The target is a DUF4911 domain-containing protein from a Deltaproteobacteria bacterium: MNSVVLRLARKDIAYVKFILEGYDGLGVMRTLDPYTARVVIEYPKAQYDVLASLIDALKKERVVKEVLSWQA

The starting binder is a nanobody (VHH) of 121 residues: QVQLVESGGGLVQAGGSLRLSCAASGFTVSSNNMAWYRQAPGKEREWVAAIKRNSDATRYADSVKGRFTISRDNAKNTVYLQMNSLKPEDTAVYYCNVLRLTTSGVVERYWGQGTQVTVSA

The two are predicted to dock like this:
């Protein structure tokens, strides 16, 4: 299981979780630090391209502020 | 071809109500995450409300909780935003949005043209 760590806009943590839950099997999000809005998404390796496309779309809207790391 | 057309905006006094409509074509609203955003002059566009694909689950920004309700009518392929207890701070252009995930793994985001809501004191 792979993971990606993100920094979000704090006001959008619940929204990003809501979006992610709308796509079965894409990934599971946990909040690492609600104060700094750091979250981790655990995802199957096969879902990398789809999840990366979603994250890119959310970066364009300033919902995702920063991709901190991708971890195998 | 995906289209979203918002309507129902206007001028309303503080404390009043409006219902916005978002008529969708080229996709089924019930099978997609749908959202409302708004943008006041000089500010970033902000998320307001969302309704989950294949479900009636909804979520709201803290600033509108208890006052706004998102819903959809699957037969009309339309999403609504019921706005009650309106405040001057709600003045903005309101946009409907769909974020679609295609079977090829491409994420596509489509916006409507927007509808102006003006709330006078």
């Amino acid at each position: 299981m792979n993971s990606v760590v993100l920094r979000l806009a704090r006001k959008d943590i619940a929204y990003v979780k809501f979006i992610l839950e709308g796509y079965d099997g894409l990934g599971v999000m946990r909040t690492l630090d609600p104060y700094t809005a750091r979250v981790v998404i655990e995802y199957p390796k096969a879902q990398y391209d789809v999840l990366a496309s979603l994250i890119d779309a959310l970066k364009k809207e300033r919902v995702v502020k920063e991709v901190l790391s991708w971890q195998a | 071809q995906v289209q979203l057309v918002e309507s129902g905006g206007g001028l309303v006094q503080a404390g009043g109500s409006l219902r916005l409509s978002c008529a969708a074509s080229g996709f089924t609203v019930s099978s997609n995450n749908m959202a409302w955003y708004r943008q006041a002059p000089g500010k970033e566009r902000e998320w307001v409300a969302a309704i989950k694909r294949n479900s009636d689950a909804t979520r709201y920004a803290d600033s509108v909780k208890g006052r706004f309700t998102i819903s959809r009518d699957n037969a009309k392929n339309t999403v609504y935003l019921q706005m009650n207890s309106l405040k001057p701070e709600d003045t903005a252009v309101y946009y409907c949005n769909v974020l679609r995930l295609t079977t090829s793994g491409v994420v596509e985001r489509y916006w409507g043209q927007g509808t102006q809501v003006t709330v006078s004191a």

The site is mostly helical. One stretch of the target presents Tyr15, Phe18 and Ile19, followed by Gly22 and the loop residue Tyr23; another presents Val50, Ser53, Leu54, Ala57 and Glu61. Numbering runs sequentially along each chain, without an antibody numbering scheme. Every structure and binding outcome here comes from computation rather than experiment. Each variant makes one substitution in the incumbent, the best binder so far, and is compared with it.

Ala50Trp alters a CDR2 residue that rests against the target's Tyr15 and Phe18. True or false: this variant is predicted to outperform the incumbent in binding.

Result: False, the two would tie. Trp50 contacts target Phe18 and Gly22, while binder Lys52 loses its packing on Phe18 and Glu21. The large ring seems to fit by trading contacts. Ala50 stays.

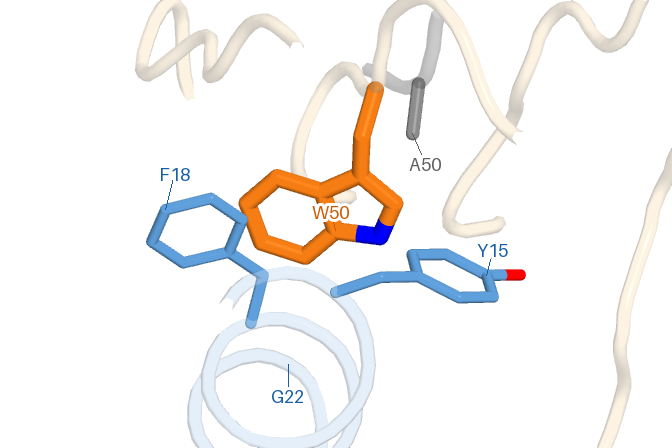
Ala50Trp beside target Tyr15, Phe18 and Gly22, with the old side chain gray, the new one orange and target residues blue. Here and below, any dashes link polar atoms that lie close in one sampled model; only those that persist from model to model count as bonds in the text.

Gly105, in CDR3, only grazes the target's Val50 and Ser53. How is the predicted thermodynamic favourability of binding affected by Gly105Leu?

Result: It is essentially unaffected. Leu105 settles against target Val50, but this contact probably lies too near the rim to count for much. Gly105 stays.

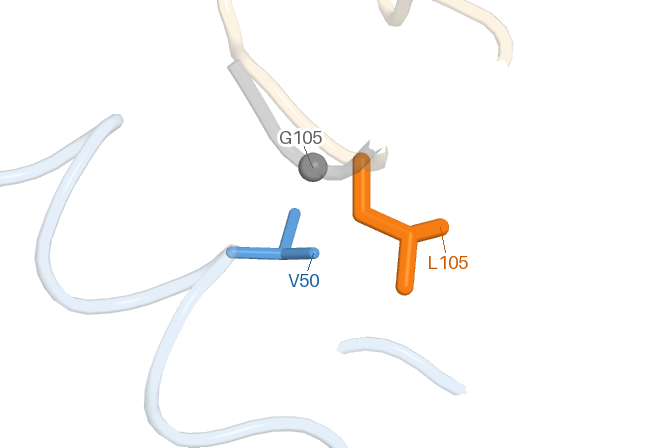
Gly105Leu beside target Val50.

Leu99, in CDR3, lies against the target's Tyr23 and Leu54, and its backbone hydrogen-bonds to Tyr23. Does Leu99Ile help or harm predicted binding?

Result: Neither, really. Ile99 only brushes target Tyr15, Ile19 and Tyr23, and binder Val107 loses its backbone hydrogen bond to target Ser53. These thinner contacts do not explain the tie. Leu99 stays.

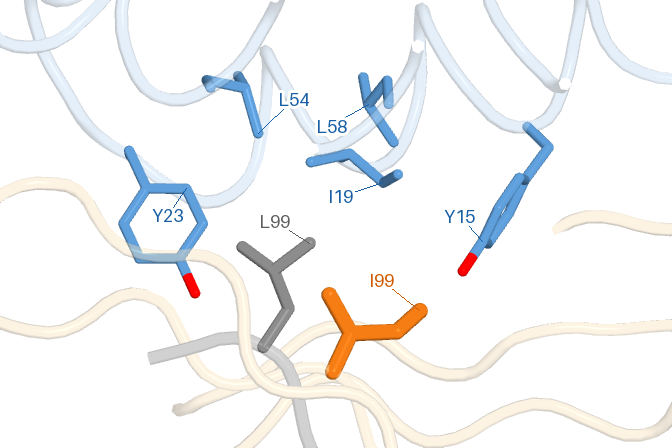
Leu99Ile among target Tyr15, Ile19, Tyr23 and Leu54.

Say we engineer Leu101Ile into CDR3, where the leucine touches the target's Tyr23 and Val50. Is the prediction a gain, a loss or no real change in binding?

Result: No real change. Ile101 keeps the same partners, suggesting that either aliphatic shape suits this patch. Binder Val107 again loses its hydrogen bond at little apparent cost. Leu101 stays.

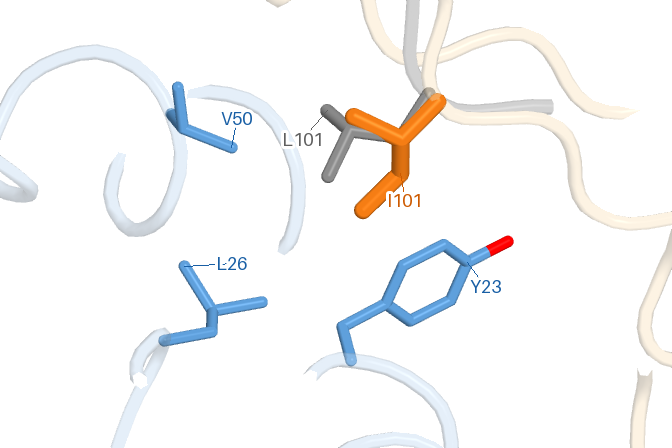
Leu101Ile beside target Tyr23, Leu26 and Val50.

Ala50Ser replaces the methyl group that meets the target's Tyr15 and Phe18. True or false: this variant is expected to bind better than the incumbent.

Result: False, it would underperform. No reliable bound arrangement emerges, so its contacts are unknown. Since tryptophan is tolerated, the likely problem is polarity: a hydroxyl buried against aromatic rings gives up water for little return. Ala50 stays.

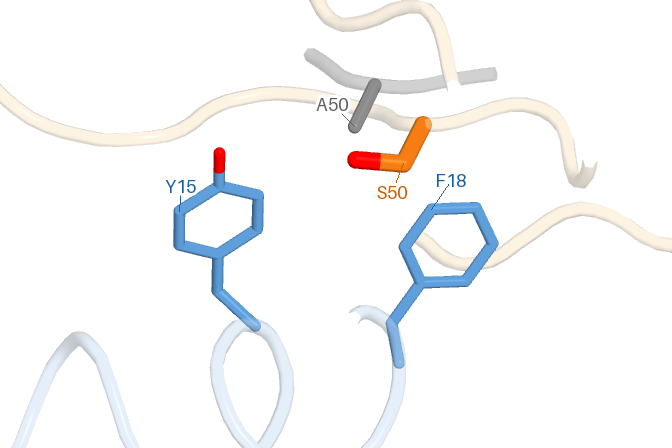
Ala50Ser beside target Tyr15 and Phe18.

Lys52, in CDR2, lies along the target's Phe18, Glu21 and Gly22. What does Lys52Gln do to the computed favourability of binding?

Result: It goes up. Gln52 still covers target Phe18 and Gly22 and adds a hydrogen bond to the Phe18 backbone. A neutral amide is probably easier to bury here than a charge, especially as the lysine formed no salt bridge with Glu21. This variant becomes the incumbent.

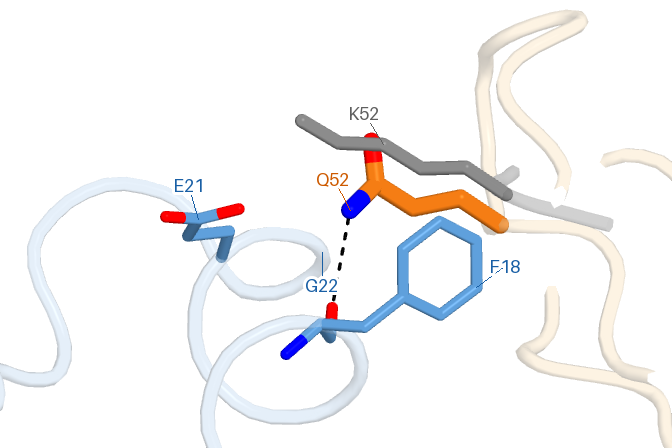
Lys52Gln beside target Phe18, Glu21 and Gly22.

Thr102, in CDR3, has no lasting contact with the target. Is Thr102Ser predicted to help or harm binding?

Result: It harms. Ser102 also stays clear of the target, and binder Leu101 even gains a contact with target Val50, so contacts do not explain the loss. Threonine's branched side chain may help hold the loop's shape. Thr102 stays.

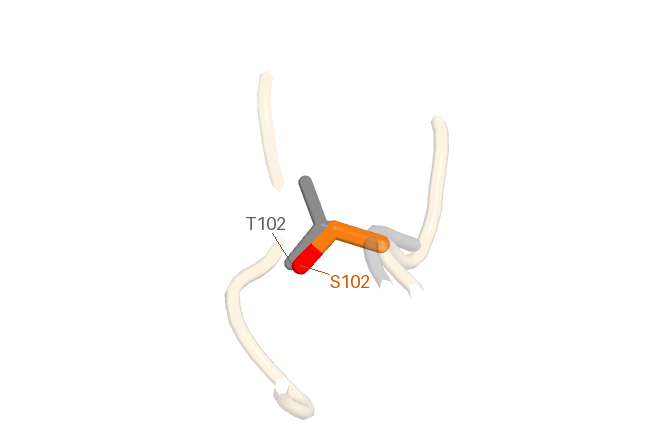
Thr102Ser, with no target residue close enough to be drawn.

Say we introduce Gly105Pro, where the incumbent's glycine just skims the target's Asp49 and Val50. Gain, loss or no real change in modelled binding?

Result: Loss. Pro105 touches target Asp49 and makes a backbone hydrogen bond to Ser53, but binder Asn33 and Tyr37 lose hydrogen bonds to target Ile19 and Glu61, respectively. Leucine was tolerated here earlier, so proline's rigid backbone is a likelier cause than bulk. Gly105 stays.

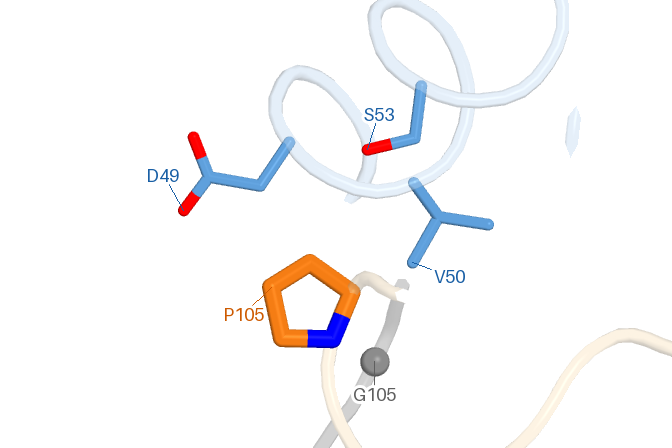
Gly105Pro beside target Asp49, Val50 and Ser53.

Arg53Glu changes a CDR2 residue that covers the target's Gly22 and Tyr23 and hydrogen-bonds to the Gly22 backbone. True or false: this variant is predicted to outbind the incumbent.

Result: False, it would underperform by a wide margin. The model cannot place the binder with confidence. Glutamate's side chain cannot donate a hydrogen bond as arginine's does, and it may be repelled by target Asp24 nearby. Arg53 stays.

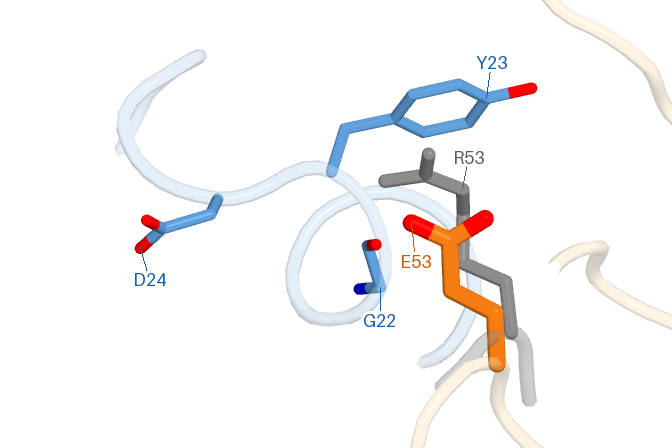
Arg53Glu beside target Gly22, Tyr23 and Asp24.

Val107, in CDR3, sits against the target's Ser53 and Leu54, with a backbone hydrogen bond to Ser53. How does Val107Ser affect the predicted favourability of binding?

Result: It goes down sharply, and no dependable binding pose is found. Earlier variants lost the backbone hydrogen bond and still tied, so valine's nonpolar packing against the helix is probably what matters. Val107 stays.

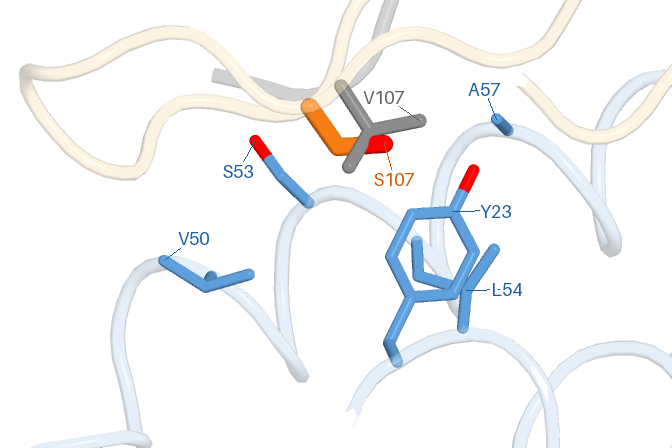
Val107Ser beside target Ser53, Leu54 and Ala57.

Arg53Thr puts a short, neutral residue where arginine engages the target's Gly22 and Tyr23. Does it help or harm computed binding?

Result: It harms, greatly. Thr53 touches target Gly22 but loses both the hydrogen bond and the Tyr23 contact. Charge repulsion cannot account for this variant, so the position appears to need arginine's reach and hydrogen-bond donors. Arg53 stays.

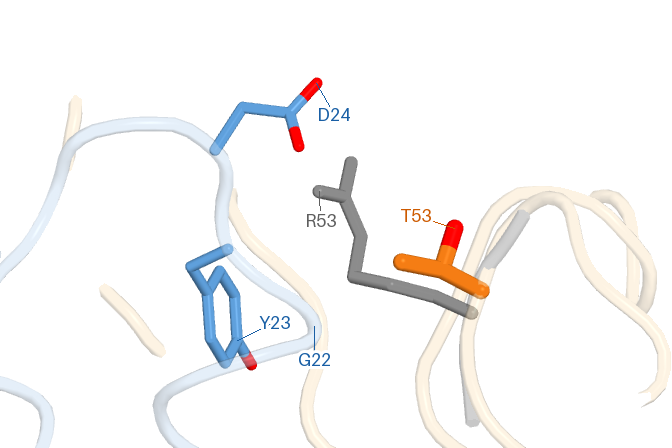
Arg53Thr beside target Gly22, Tyr23 and Asp24.

Say we make Arg109Ile in CDR3. The arginine touches the target's Lys60 and Glu61, forms a salt bridge with Glu61 and hydrogen-bonds to the backbone of target Ala57. Gain, loss or no real change in predicted binding?

Result: Gain. Ile109 rests on target Ala57. Elsewhere, binder Ala35 meets target Tyr15 and binder Leu99 packs on Tyr23, although binder Tyr37 loses its hydrogen bonds. An exposed salt bridge is often worth little, and a compact nonpolar residue may let the surfaces seat better. This variant becomes the incumbent.

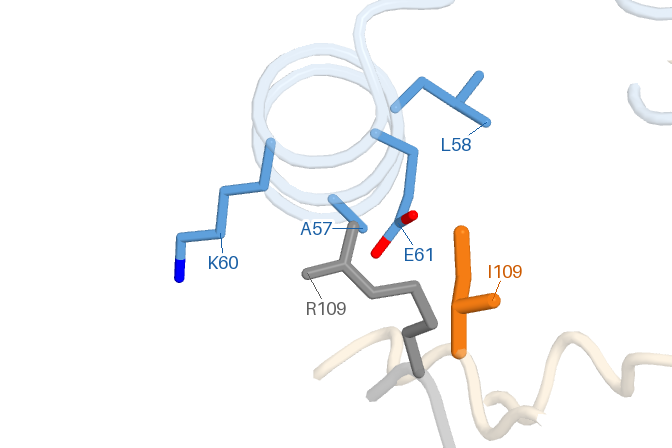
Arg109Ile beside target Ala57, Leu58, Lys60 and Glu61.

Ile109Tyr replaces the isoleucine now resting on the target's Ala57. True or false: this variant is expected to surpass the incumbent in binding.

Result: False, it would underperform. Tyr109 reaches target Ala57 and Glu61, and hydrogen bonds to Tyr15 and Tyr23 return elsewhere, while binder Glu46 loses contact with target Lys11. The contacts offer no clear explanation, but tyrosine, like arginine, may be too long and polar here. Ile109 stays.

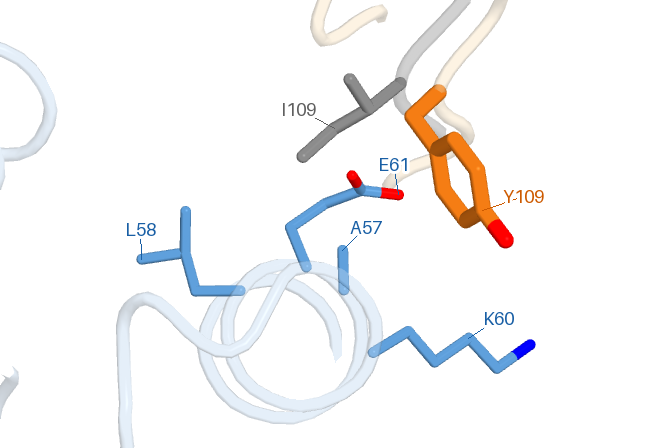
Ile109Tyr beside target Ala57, Leu58, Lys60 and Glu61.

Asn33, in CDR1, hydrogen-bonds to the backbone of the target's Ile19. How is the modelled favourability of binding affected by Asn33Ile?

Result: It goes up by a large amount. Ile33 gives up that bond and nestles against target Phe18, Ile19 and Tyr23. In the framework, binder Tyr37 gains a hydrogen bond to target Asp12, and binder Glu46 a salt bridge with Lys11. Filling this hydrophobic patch is likely worth much more than the polar bond it replaces. This variant becomes the incumbent.

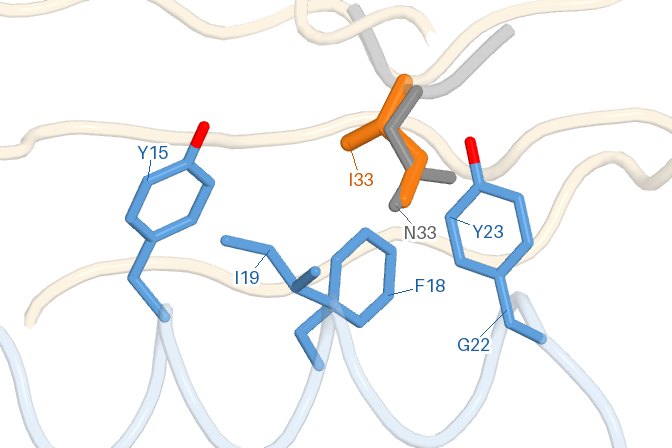
Asn33Ile among target Tyr15, Phe18, Ile19, Gly22 and Tyr23.

The incumbent's Leu99 now packs against the target's Ile19 and Tyr23. Is Leu99Phe predicted to help or harm binding?

Result: It harms. Phe99 keeps those partners and adds target Leu54, but binder Tyr37 loses its bond to Asp12 and binder Gln52 its contact with Gly22. With isoleucine tolerated earlier, the inference is that the larger ring nudges the binder out of position. Leu99 stays.

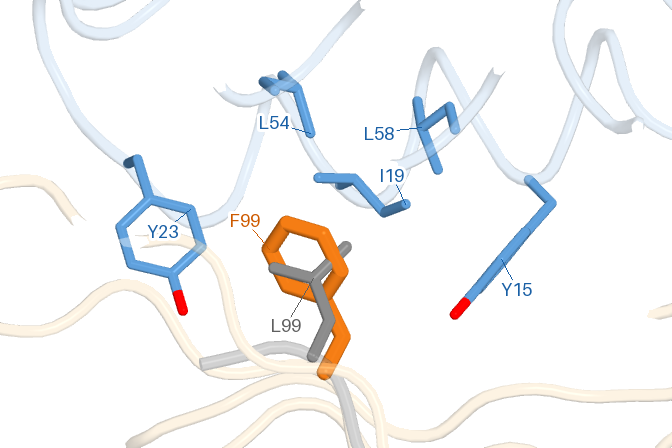
Leu99Phe among target Tyr15, Ile19, Tyr23 and Leu54.

Say we engineer Asn97Arg into CDR3, where the asparagine makes only glancing contact with the target's Tyr15. Gain, loss or no real change in computed binding?

Result: Loss, and a large one. Arg97 only skims target Tyr15 and Glu61, forming no salt bridge. Binder Ile33 loses its packing on target Phe18, and binder Ala35 on Tyr15. A long, charged side chain probably disrupts the hydrophobic core, and polar contacts gained elsewhere do not compensate. Asn97 stays.

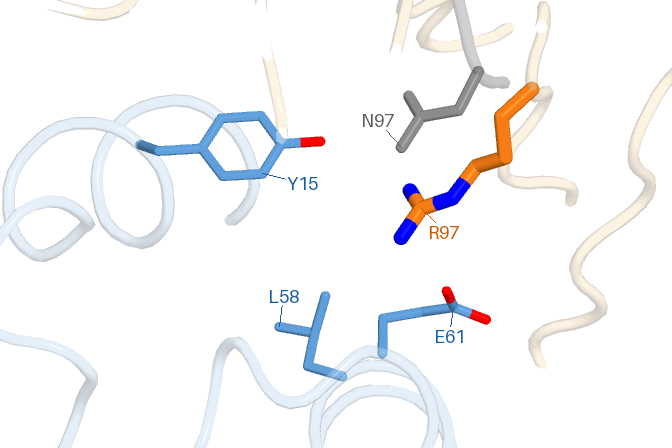
Asn97Arg beside target Tyr15, Leu58 and Glu61.

Ile51Leu alters a CDR2 residue that scarcely reaches the target's Phe18. True or false: this variant is predicted to bind better than the incumbent.

Result: False, the two would tie. Leu51 is just as marginal a contact, suggesting that this side chain mainly serves the binder's own fold. Ile51 stays.

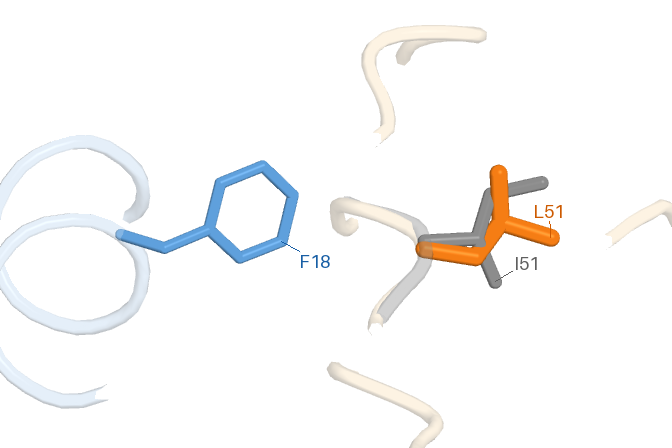
Ile51Leu beside target Phe18.

The best design overall carries Asn33Ile, Lys52Gln and Arg109Ile. Its interface is modelled with confidence, and it is predicted to bind far better than the starting nanobody: QVQLVESGGGLVQAGGSLRLSCAASGFTVSSNIMAWYRQAPGKEREWVAAIQRNSDATRYADSVKGRFTISRDNAKNTVYLQMNSLKPEDTAVYYCNVLRLTTSGVVEIYWGQGTQVTVSA

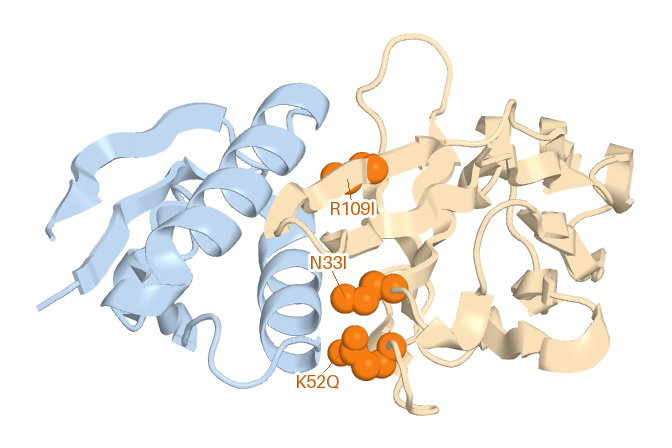
The whole final complex, with the target pale blue, the binder pale orange and side chains that differ from the start as orange spheres.

For this target, the predictions favor nonpolar cover over its Tyr15, Phe18, Ile19 and Tyr23. On the binder, that means isoleucine at 33, a nonpolar residue at 50, and leucine-sized aliphatic residues at 99 and 101. Against the target helix bearing Leu54 and Ala57, they favor compact hydrophobic side chains, Val107 and Ile109. The favored polar residues bond to the target's backbone: binder Gln52 to Phe18, and binder Arg53, with its long reach, to Gly22. Framework salt bridges to target Lys11, Glu61 and Lys65 border the final interface, though no variant tests them directly.

The predictions argue against serine at binder positions 50, 102 and 107, a short or acidic residue at 53, arginine at 97, aromatic bulk at 99 or 109, and proline at 105. They reward a close, well-matched fit more consistently than added contacts.